The target is a DUF4296 domain-containing protein from Aquimarina.

Target sequence: MRKLLLFTFVISFLTVISCSQDEETTQVSLAEKEYLVKQTIIEFNNSAVKTGKYEAFIKDVSQKSVTAPLSQTELETMVQGFLGDQTQAFLDVYYQLVVLNLTPEEFYSIAYQFEYLRLNVKMRSNKNSGCCDASDSVGANYKELGALLNWACGCQEQ

Starting binder sequence: SEEEKLSKILGMIIKHGVKQGKETKEEIVEDLKKIAKLFERVSGSDKKKVEKIFNKNVKILESLN

This is the structural model for those sequences.
């Protein structure tokens, strides 16, 4: 069977047949993606309000990256500190979001449906505080968190 | 690599779960299991590789006290 590997055709054919026929080929449905993105936004908002750490984090990243990109070690320290301060409810959905491995573009296209949940009324002023630059810096190594922050900052508007 | 990504995620779950102190070790293990299963499903990674990484992280968690 595997000796029918006649290279690309056999491998692709057998792999596709086995994987797709095993029902273990597991595309996450659009509905599941939408649910998780929505829950991530909800729990992000709840955590940001409860902990009060969001604005300080954005400010710190923005200010420390003015002259040069943050080192990977410093960025990791700051992101881990921020995440560790968040609620468990947010972390639970955030780790699932990371596993889904959405591109930022996929995240934005889904998150657009939930614009009414954005904290942006208060965070739009963050454009003047370098919120978009901070979110871009985070996104260099934490693409899902960066996309969430970029969306929360309103950087995809206009 | 996929292995590094999963190991990093599981490591973060342990770190933050222990720091917050609101979950027992058993509850943290359930969180690790849920994420590992989701990762296997989404990435299509080799089941044995995922189990090895999961077991390694459970061992780390157990050693923390």
């Amino acid at each position: 069977m595997r000796k029918l590997l006649l290279f690309t055709f056999v491998i692709s054919f057998l792999t596709v047949i086995s994987c797709s026929q095993d029902e273990e080929t597991t595309q996450v449905s659009l509905a599941e993606k939408e649910y998780l993105v929505k829950q991530t936004i909800i729990e992000f908002n709840n955590s940001a309000v409860k902990t009060g750490k969001y604005e300080a984090f954005i400010k710190d990243v923005s200010q420390k990256s003015v002259t040069a990109p943050l080192s990977q070690t410093e960025l990791e320290t700051m992101v881990q500190g921020f995440l560790g301060d968040q609620t468990q409810a947010f972390l639970d959905v955030y780790y699932q979001l990371v596993v889904l491995n959405l591109t930022p573009e996929e995240f934005y296209s889904i998150a657009y449906q939930f614009e009414y949940l954005r904290l942006n009324v208060k965070m739009r002023s963050n454009k003047n505080s370098g919120c978009c630059d901070a979110s871009d810096s985070v996104g260099a190594n934490y693409k899902e968190l960066g996309a969430l922050l970029n969306w929360a900052c309103g950087c995809q508007e206009q | 690599s996929e292995e590094e990504k999963l190991s990093k995620i599981l490591g973060m779950i342990i770190k933050h779960g222990v720091k917050q102190g609101k979950e027992t070790k058993e509850e943290i293990v359930e969180d690790l299991k849920k994420i590992a299963k989701l990762f296997e499903r989404v990435s299509g990674s080799d089941k044995k590789k995922v189990e090895k990484i999961f077991n390694k992280n459970v061992k780390i968690l157990e050693s923390l006290n």

All structures and binding outcomes here are computed, and none has been measured.

Trial 1. In the starting binder, Met12 touches target Gln80 and Tyr95, Glu23 touches Gln88, Arg41 salt-bridges Glu32, and Val42 rests on Val99 and Leu100. Do Met12→Tyr, Glu23→His, Arg41→Thr and Val42→Ile leave binding intact?

Prediction: No, they impair it severely, and no reliable complex emerges. Threonine cannot make the salt bridge, but any of the substitutions could be responsible. The starting design remains the parent, meaning the best so far.

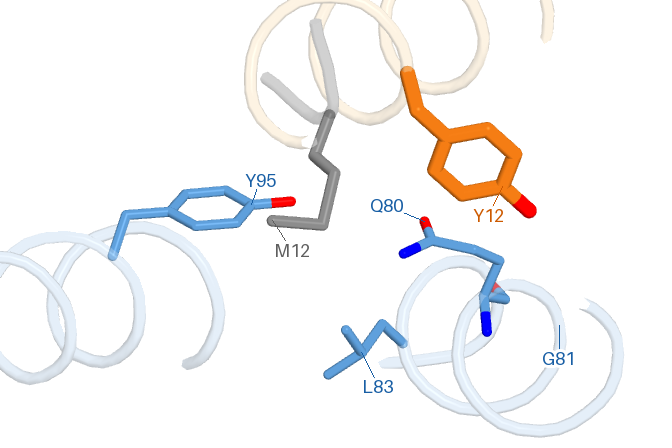
Met12→Tyr on the parent's pose near target Gln80 and Tyr95, with the old side chain gray, the new one orange and target residues blue. Only one of the repeated predictions is pictured each time, with dashes for its possible hydrogen bonds; only those that persist from model to model count as bonds in the text.

Trial 2. Binder Phe39 lies against target Val99, while Arg41 touches Thr26 and pairs with Glu32. What happens to affinity with Phe39→Tyr and Arg41→Lys?

Prediction: It falls sharply, with no dependable pose. Both substitutions look mild, but tyrosine may bring a hydroxyl into a nonpolar contact, and lysine lacks arginine's broad hydrogen-bonding group.

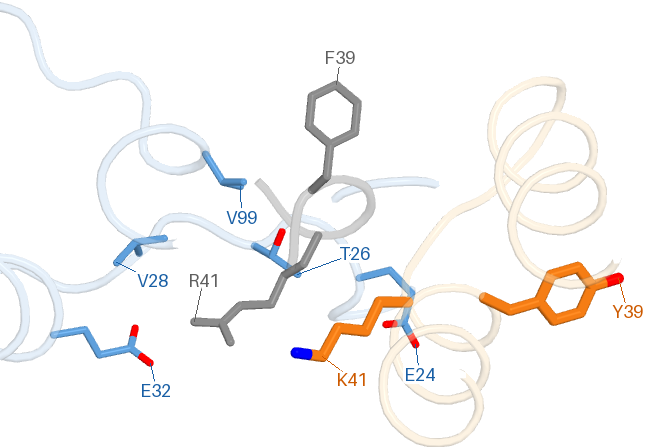
Arg41→Lys and Phe39→Tyr on the parent's pose, near target Thr26, Glu32 and Val99.

Trial 3. Binder Ile13 touches target Tyr95, Glu23 touches Gln88, and Leu38 meets Gln96 and Val99; Lys19 has no steady partner. Can you tell whether Ile13→Phe, Lys19→Thr, Glu23→Tyr and Leu38→Ala affect binding?

Prediction: They seem to: binding weakens greatly, and the binder cannot be placed reliably. Phenylalanine may fit poorly against Tyr95, and alanine may leave a gap.

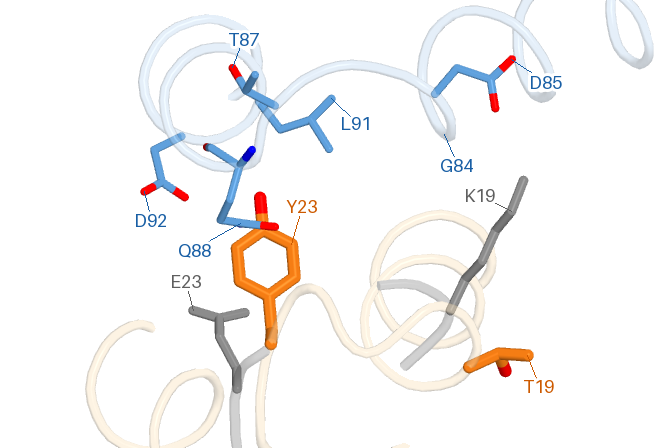
Glu23→Tyr and Lys19→Thr on the parent's pose, near target Gly84 and Gln88.

Trial 4. Binder Ile13 sits on target Tyr95, and Val42 on Val99 and Leu100. How would you describe the change in affinity from Ile13→Trp and Val42→Met?

Prediction: Affinity falls steeply, and the pose is uncertain. Both replacements are hydrophobic but larger, so at least one site may lack room.

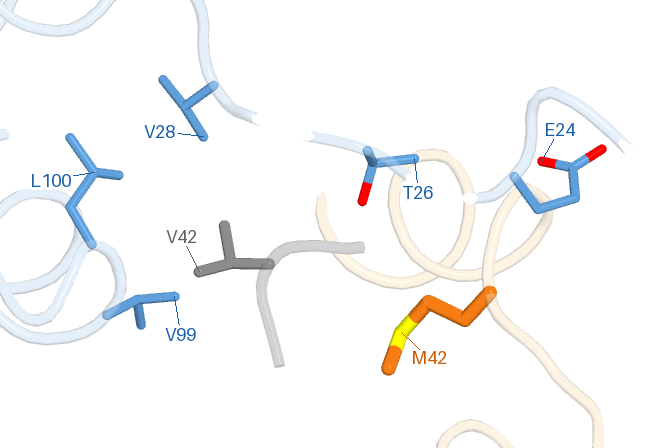
Val42→Met on the parent's pose, near target Val99 and Leu100.

Trial 5. Binder His16 hydrogen-bonds to target Gln80 and touches Leu83, Gly84 and Leu91. Met12 meets Gln80 and Tyr95, Arg41 pairs with Glu32, and Val42 meets Val99 and Leu100. Would you say Met12→Phe, His16→Gln, Arg41→His and Val42→Tyr raise binding?

Prediction: They don't; they lower it greatly. Without a trustworthy pose, the lost histidine ring, the lost arginine and the added bulk all remain suspects.

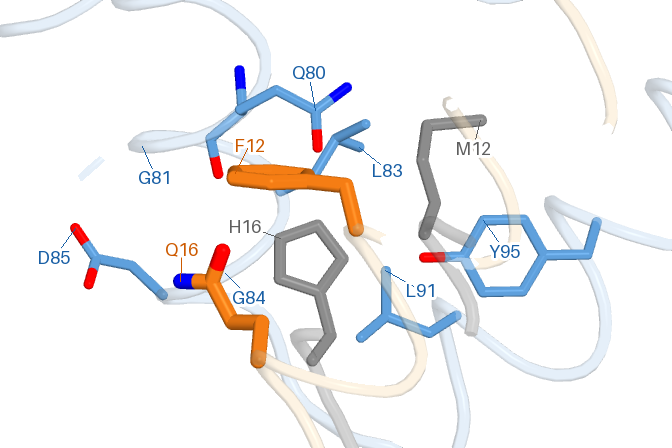
His16→Gln and Met12→Phe on the parent's pose, near target Gln80, Leu91 and Tyr95.

Trial 6. Binder Asp31 sits near the like-charged target Asp92, while Glu2, Glu40 and Ser43 make no steady contact. Are Glu2→Ala, Asp31→Arg, Glu40→Leu and Ser43→Tyr worth making?

Prediction: Probably, yes. Binding improves, and this design becomes the parent. The pose shifts, and binder Arg31 and Lys34 both salt-bridge target Asp92. Binder Tyr43 rests on target Val99 and hydrogen-bonds to its backbone. Turning repulsion into attraction plausibly helps, though Tyr43 or the others may share the credit.

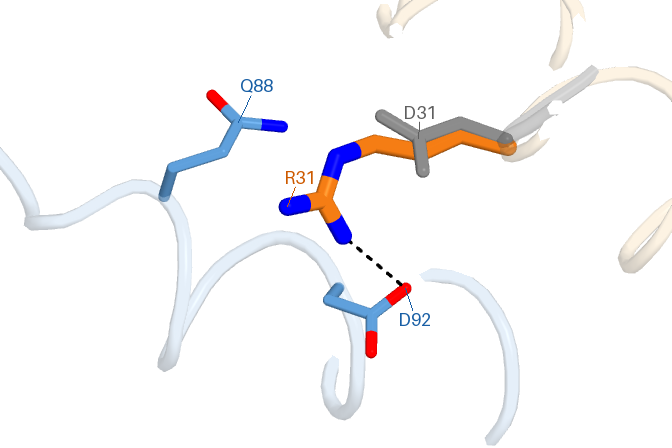
Asp31→Arg near target Gln88 and Asp92, with the old binder laid onto the new pose.

Trial 7. Binder Lys5 hydrogen-bonds to target Asn101 and the Val98 backbone, Arg31 pairs with Asp92, and Leu38 touches Gln96, Val99 and Leu100; Lys19 is free. Does binding survive Lys5→Leu, Lys19→Glu, Arg31→Leu and Leu38→Val?

Prediction: It is badly impaired. In a shifted pose, the new leucines touch target Asn101 and Asp92 without the hydrogen bonds or salt bridge, and binder Val38 misses target Leu100. These polar partners probably need more than nonpolar contact.

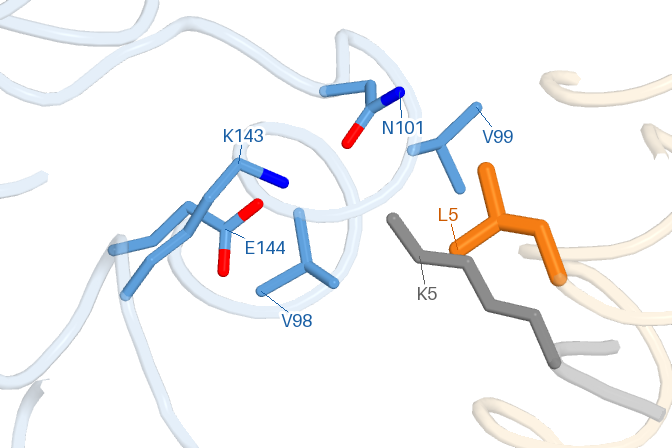
Lys5→Leu near target Val98, Asn101 and Lys143.

Trial 8. Binder Gln20 hydrogen-bonds to the target's Gln86 backbone, Lys47 grazes Ser18, and Lys19 and Lys25 have no steady partners. What happens to affinity with Lys19→Leu, Gln20→Leu, Lys25→Met and Lys47→Ser?

Prediction: It falls a long way. Binder Leu20 touches target Gly84, but its side chain cannot hydrogen-bond. Binder Lys22 gains backbone hydrogen bonds nearby, so the contacts only partly explain the drop.

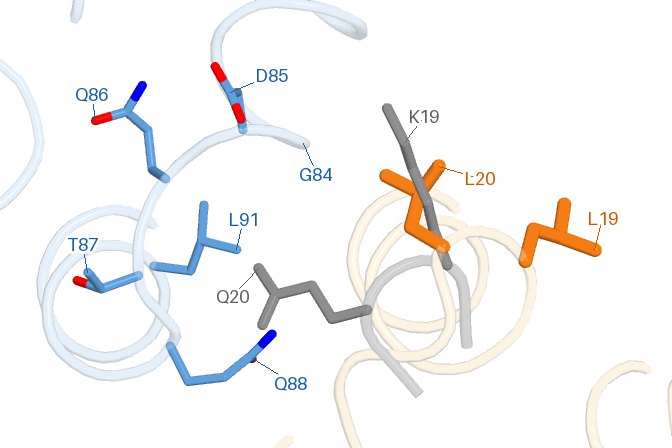
Gln20→Leu and Lys19→Leu near target Gly84, Gln86 and Gln88.

Trial 9. In the parent, Met12 touches target Tyr95 and Lys15 only brushes Gln80. Do Met12→Trp and Lys15→Tyr affect binding?

Prediction: They seem to: binding improves, and this becomes the parent. Binder Trp12 spans target Glu76, Gln80 and Tyr95, while Tyr15 has no steady contact. Binder Ala36, Lys37 and Leu40 also gain contacts with target Phe13, Val16 and Ile17. The broad tryptophan ring is the likelier contributor, although it is not tested alone, and smaller rings here appear only in poorly scoring combinations.

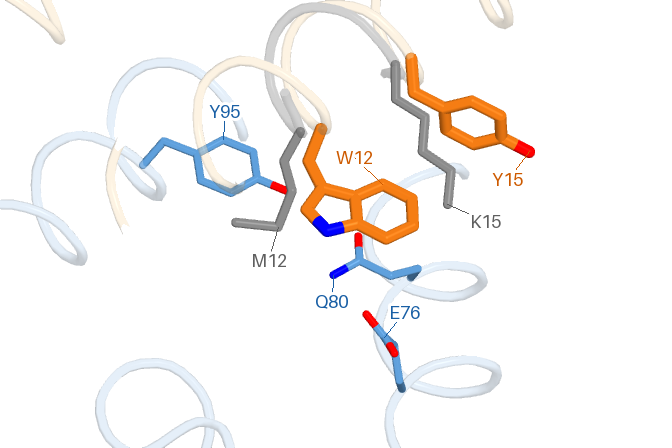
Met12→Trp and Lys15→Tyr near target Glu76, Gln80 and Tyr95.

Trial 10. Binder Arg41 now hydrogen-bonds to the target's Glu23 and Thr26 backbones while pairing with Glu32. Binder Ile13 touches target Tyr95, binder Glu23 touches Gln88, and Leu38 reaches Gln96, Val99 and Leu100. How does affinity change with Ile13→Thr, Glu23→Lys, Leu38→Val and Arg41→Glu?

Prediction: It falls heavily, leaving no credible pose. Glutamate at 41 would face an acidic patch, and the smaller residues at 13 and 38 probably lose packing.

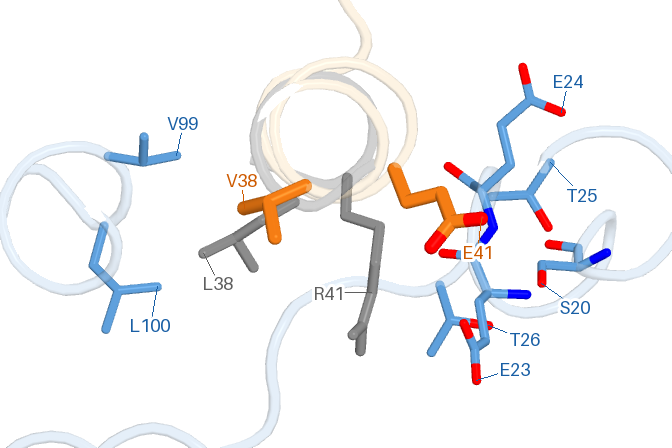
Arg41→Glu and Leu38→Val on the parent's pose, near target Glu23, Glu24, Thr26 and Val99.

Trial 11. Binder Ile9 touches target Tyr95 and Val98, Arg31 lies against Asp92, and Glu51 meets Phe13 and Leu14; Lys59 is free. Do Ile9→Ser, Arg31→Lys, Glu51→Leu and Lys59→Arg raise binding?

Prediction: They don't; binding is about flat, and the parent stays. Binder Lys31 keeps a positive charge beside target Asp92 and hydrogen-bonds to Gln88. Binder Ser9 loses target Val98 and Leu51 loses its contacts, so these seem dispensable or are offset by gains.

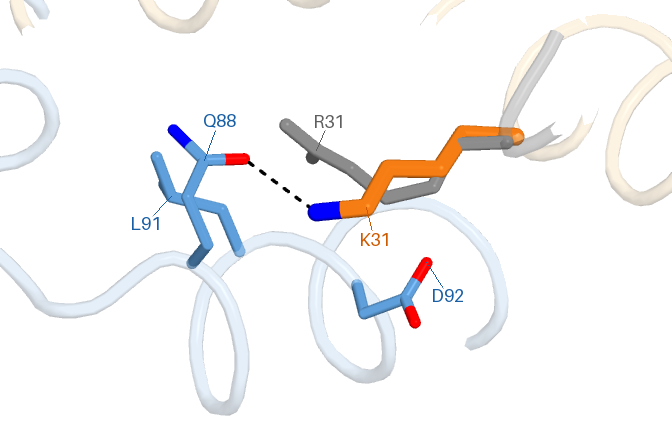
Arg31→Lys near target Gln88, Leu91 and Asp92.

Trial 12. On the binder's third helix, Lys47 touches target Ile17 and salt-bridges Glu24, while Val58 rests on Phe9. Is it worth trying Lys47→Glu and Val58→Ser?

Prediction: Probably not; binding drops sharply. Binder Glu47 keeps target Ile17 but loses the bridge, and Ser58 leaves Phe9, merely grazing Leu6. Charge reversal, lost hydrophobic contact or both could be responsible.

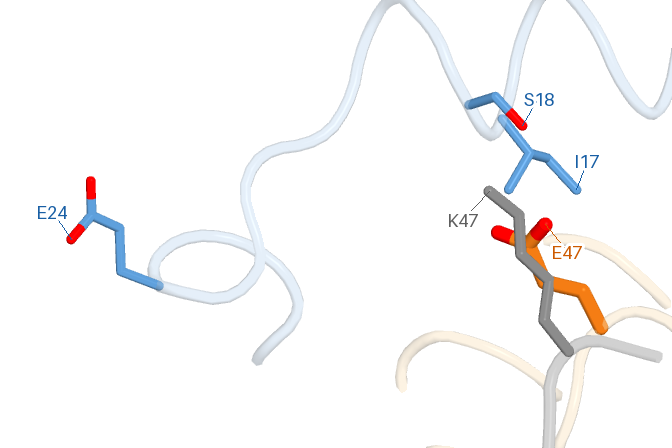
Lys47→Glu near target Ile17, Ser18 and Glu24.

Trial 13. Binder Lys34 pairs with target Asp92, Ala36 touches Phe13, Tyr43 holds Val99, and Lys47 pairs with Glu24. Do Lys34→His, Ala36→Leu, Tyr43→Val and Lys47→Phe leave binding intact?

Prediction: No, they impair it. Binder His34 and Val43 make no steady contact, Leu36 stays on target Phe13, and Phe47 moves to Leu14. Nonpolar contact apparently fails to replace the lost salt bridges and backbone hydrogen bond.

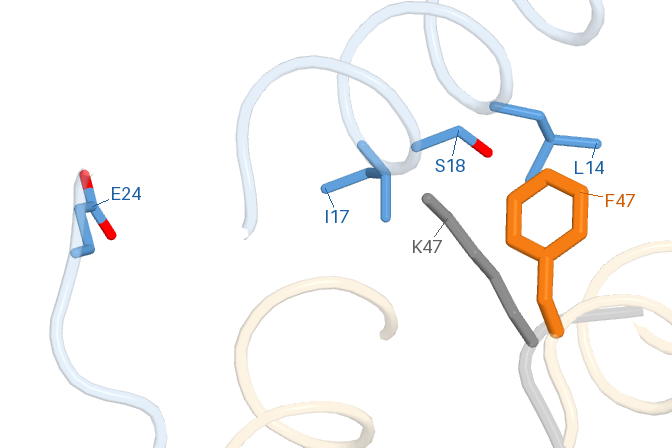
Lys47→Phe near target Leu14, Ile17 and Glu24.

Trial 14. Binder Trp12 spans target Glu76, Gln80 and Tyr95, and His16 hydrogen-bonds to Gln80. Binder Ile35 touches target Tyr95, Gln96 and Val99, and Glu62 touches Leu5 and Phe9. What happens to affinity with Trp12→Arg, His16→Leu, Ile35→Val and Glu62→Tyr?

Prediction: It falls. Binder Arg12 and Val35 keep only target Tyr95, Leu16 meets Leu91 and Tyr95, and Tyr62 keeps Phe9. Giving up Gln80 and thinning the packing around Tyr95 probably both matter.

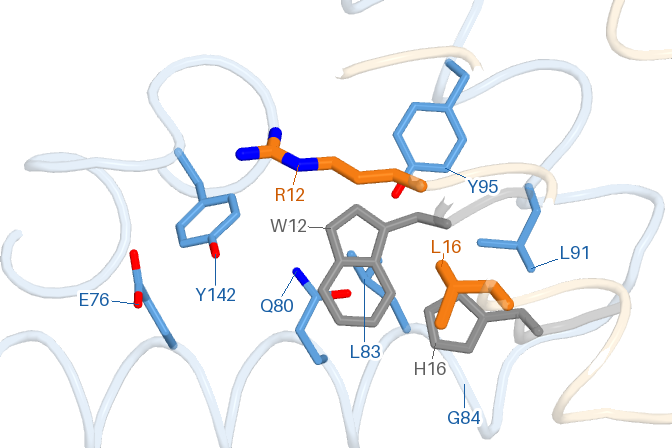
His16→Leu and Trp12→Arg near target Gln80, Leu91 and Tyr95.

Trial 15. The binder's loop residue Glu23 touches target Gln88, and Glu62 touches Leu5 and Phe9. Can you tell whether Glu23→Gln and Glu62→Gln affect binding?

Prediction: They don't appear to, so the parent is kept. Binder Gln23 hydrogen-bonds to target Gln88 as Gln20 lets go of it, Gln62 moves to Leu6, and Lys34 loses its salt bridge. Neither negative charge seems essential.

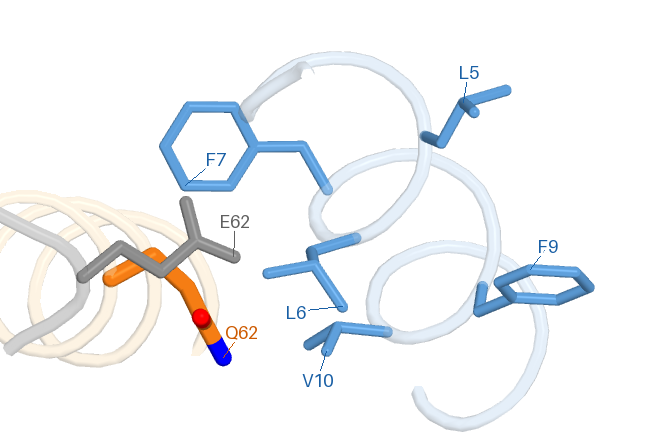
Glu62→Gln near target Leu5, Leu6 and Phe9.

Trial 16. Binder Ile9 touches target Tyr95 and Val98, Gly17 grazes Gln88, Arg31 meets Asp92, and Tyr43 holds Val99. How does affinity respond to Ile9→Met, Gly17→Val, Arg31→Thr and Tyr43→Arg?

Prediction: It falls steeply. Binder Met9 adds target Val99 and Val17 touches Gln88, but Thr31 leaves Asp92, and Arg43 keeps the backbone hydrogen bond without lying against Val99. Binder Lys5 also loses its hydrogen bonds. These losses seem to outweigh the added contacts.

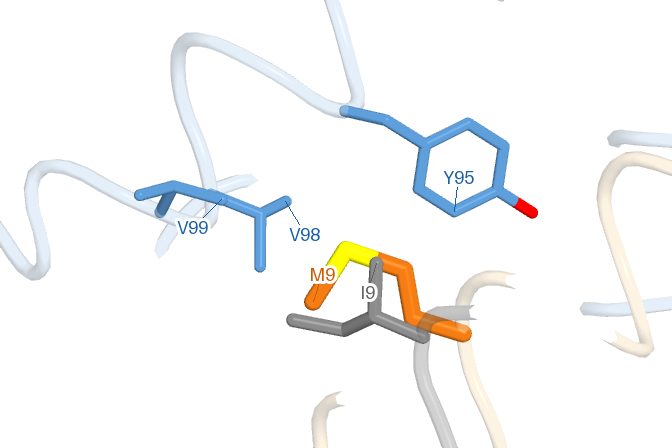
Ile9→Met near target Tyr95, Val98 and Val99.

Trial 17. Binder Lys33 and Ala36 touch target Phe13, Leu40 touches Ile17, and Glu62 meets Leu5 and Phe9. Would you say Lys33→Tyr, Ala36→Ile, Leu40→Ile and Glu62→Met raise binding?

Prediction: They don't; binding is roughly unchanged. Binder Tyr33 covers target Phe13 and Ile17, Ile36 only brushes Ile17, Ile40 loses contact, and Met62 moves to Leu6. This hydrophobic target helix seems to accept several arrangements.

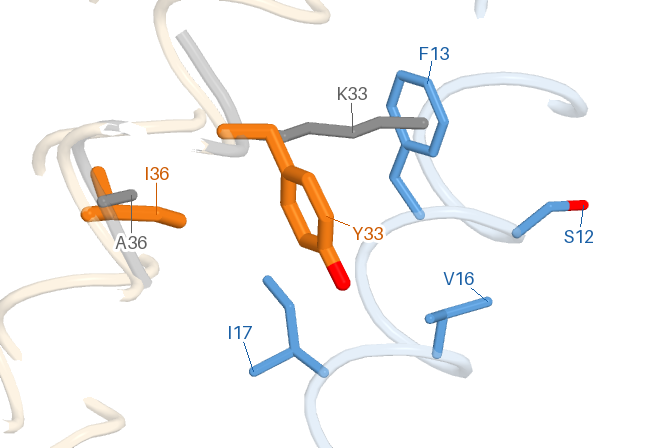
Lys33→Tyr and Ala36→Ile near target Phe13, Val16 and Ile17.

The best design is the one from trial 9, predicted to bind far better than the start. It carries Glu2→Ala, Met12→Trp, Lys15→Tyr, Asp31→Arg, Glu40→Leu and Ser43→Tyr.

Final binder sequence: SAEEKLSKILGWIIYHGVKQGKETKEEIVERLKKIAKLFLRVYGSDKKKVEKIFNKNVKILESLN

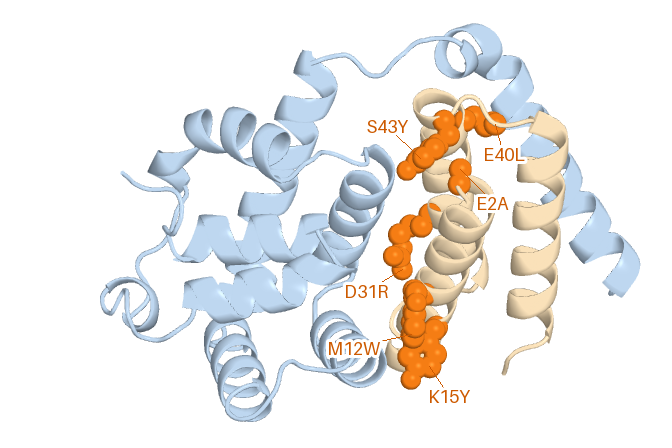
The final complex, with the target pale blue, the binder pale orange and side chains that differ from the start as orange spheres.

The predictions favor close hydrophobic packing on the target helix bearing Tyr95, Val99 and Leu100, supplied by binder Ile13, Ile35, Leu38, Phe39 and Val42. Beside it, they favor the rings of binder Trp12 and His16 at target Gln80, and Tyr43 at Val99.

Around that core, they favor positive side chains facing the target's acids: arginine or lysine at binder 31 by Asp92, Arg41 by Glu32, and Lys47 by Glu24. Binder Lys5 and Gln20 supply hydrogen bonds to the target backbone. Binder positions 23, 33, 36, 40, 51 and 62 look more forgiving.

The predictions argue against acids facing acids, swapping polar anchors for nonpolar side chains, and resizing binder residues 13, 38 or 42. Since every trial combines substitutions, these single-position preferences remain inferences.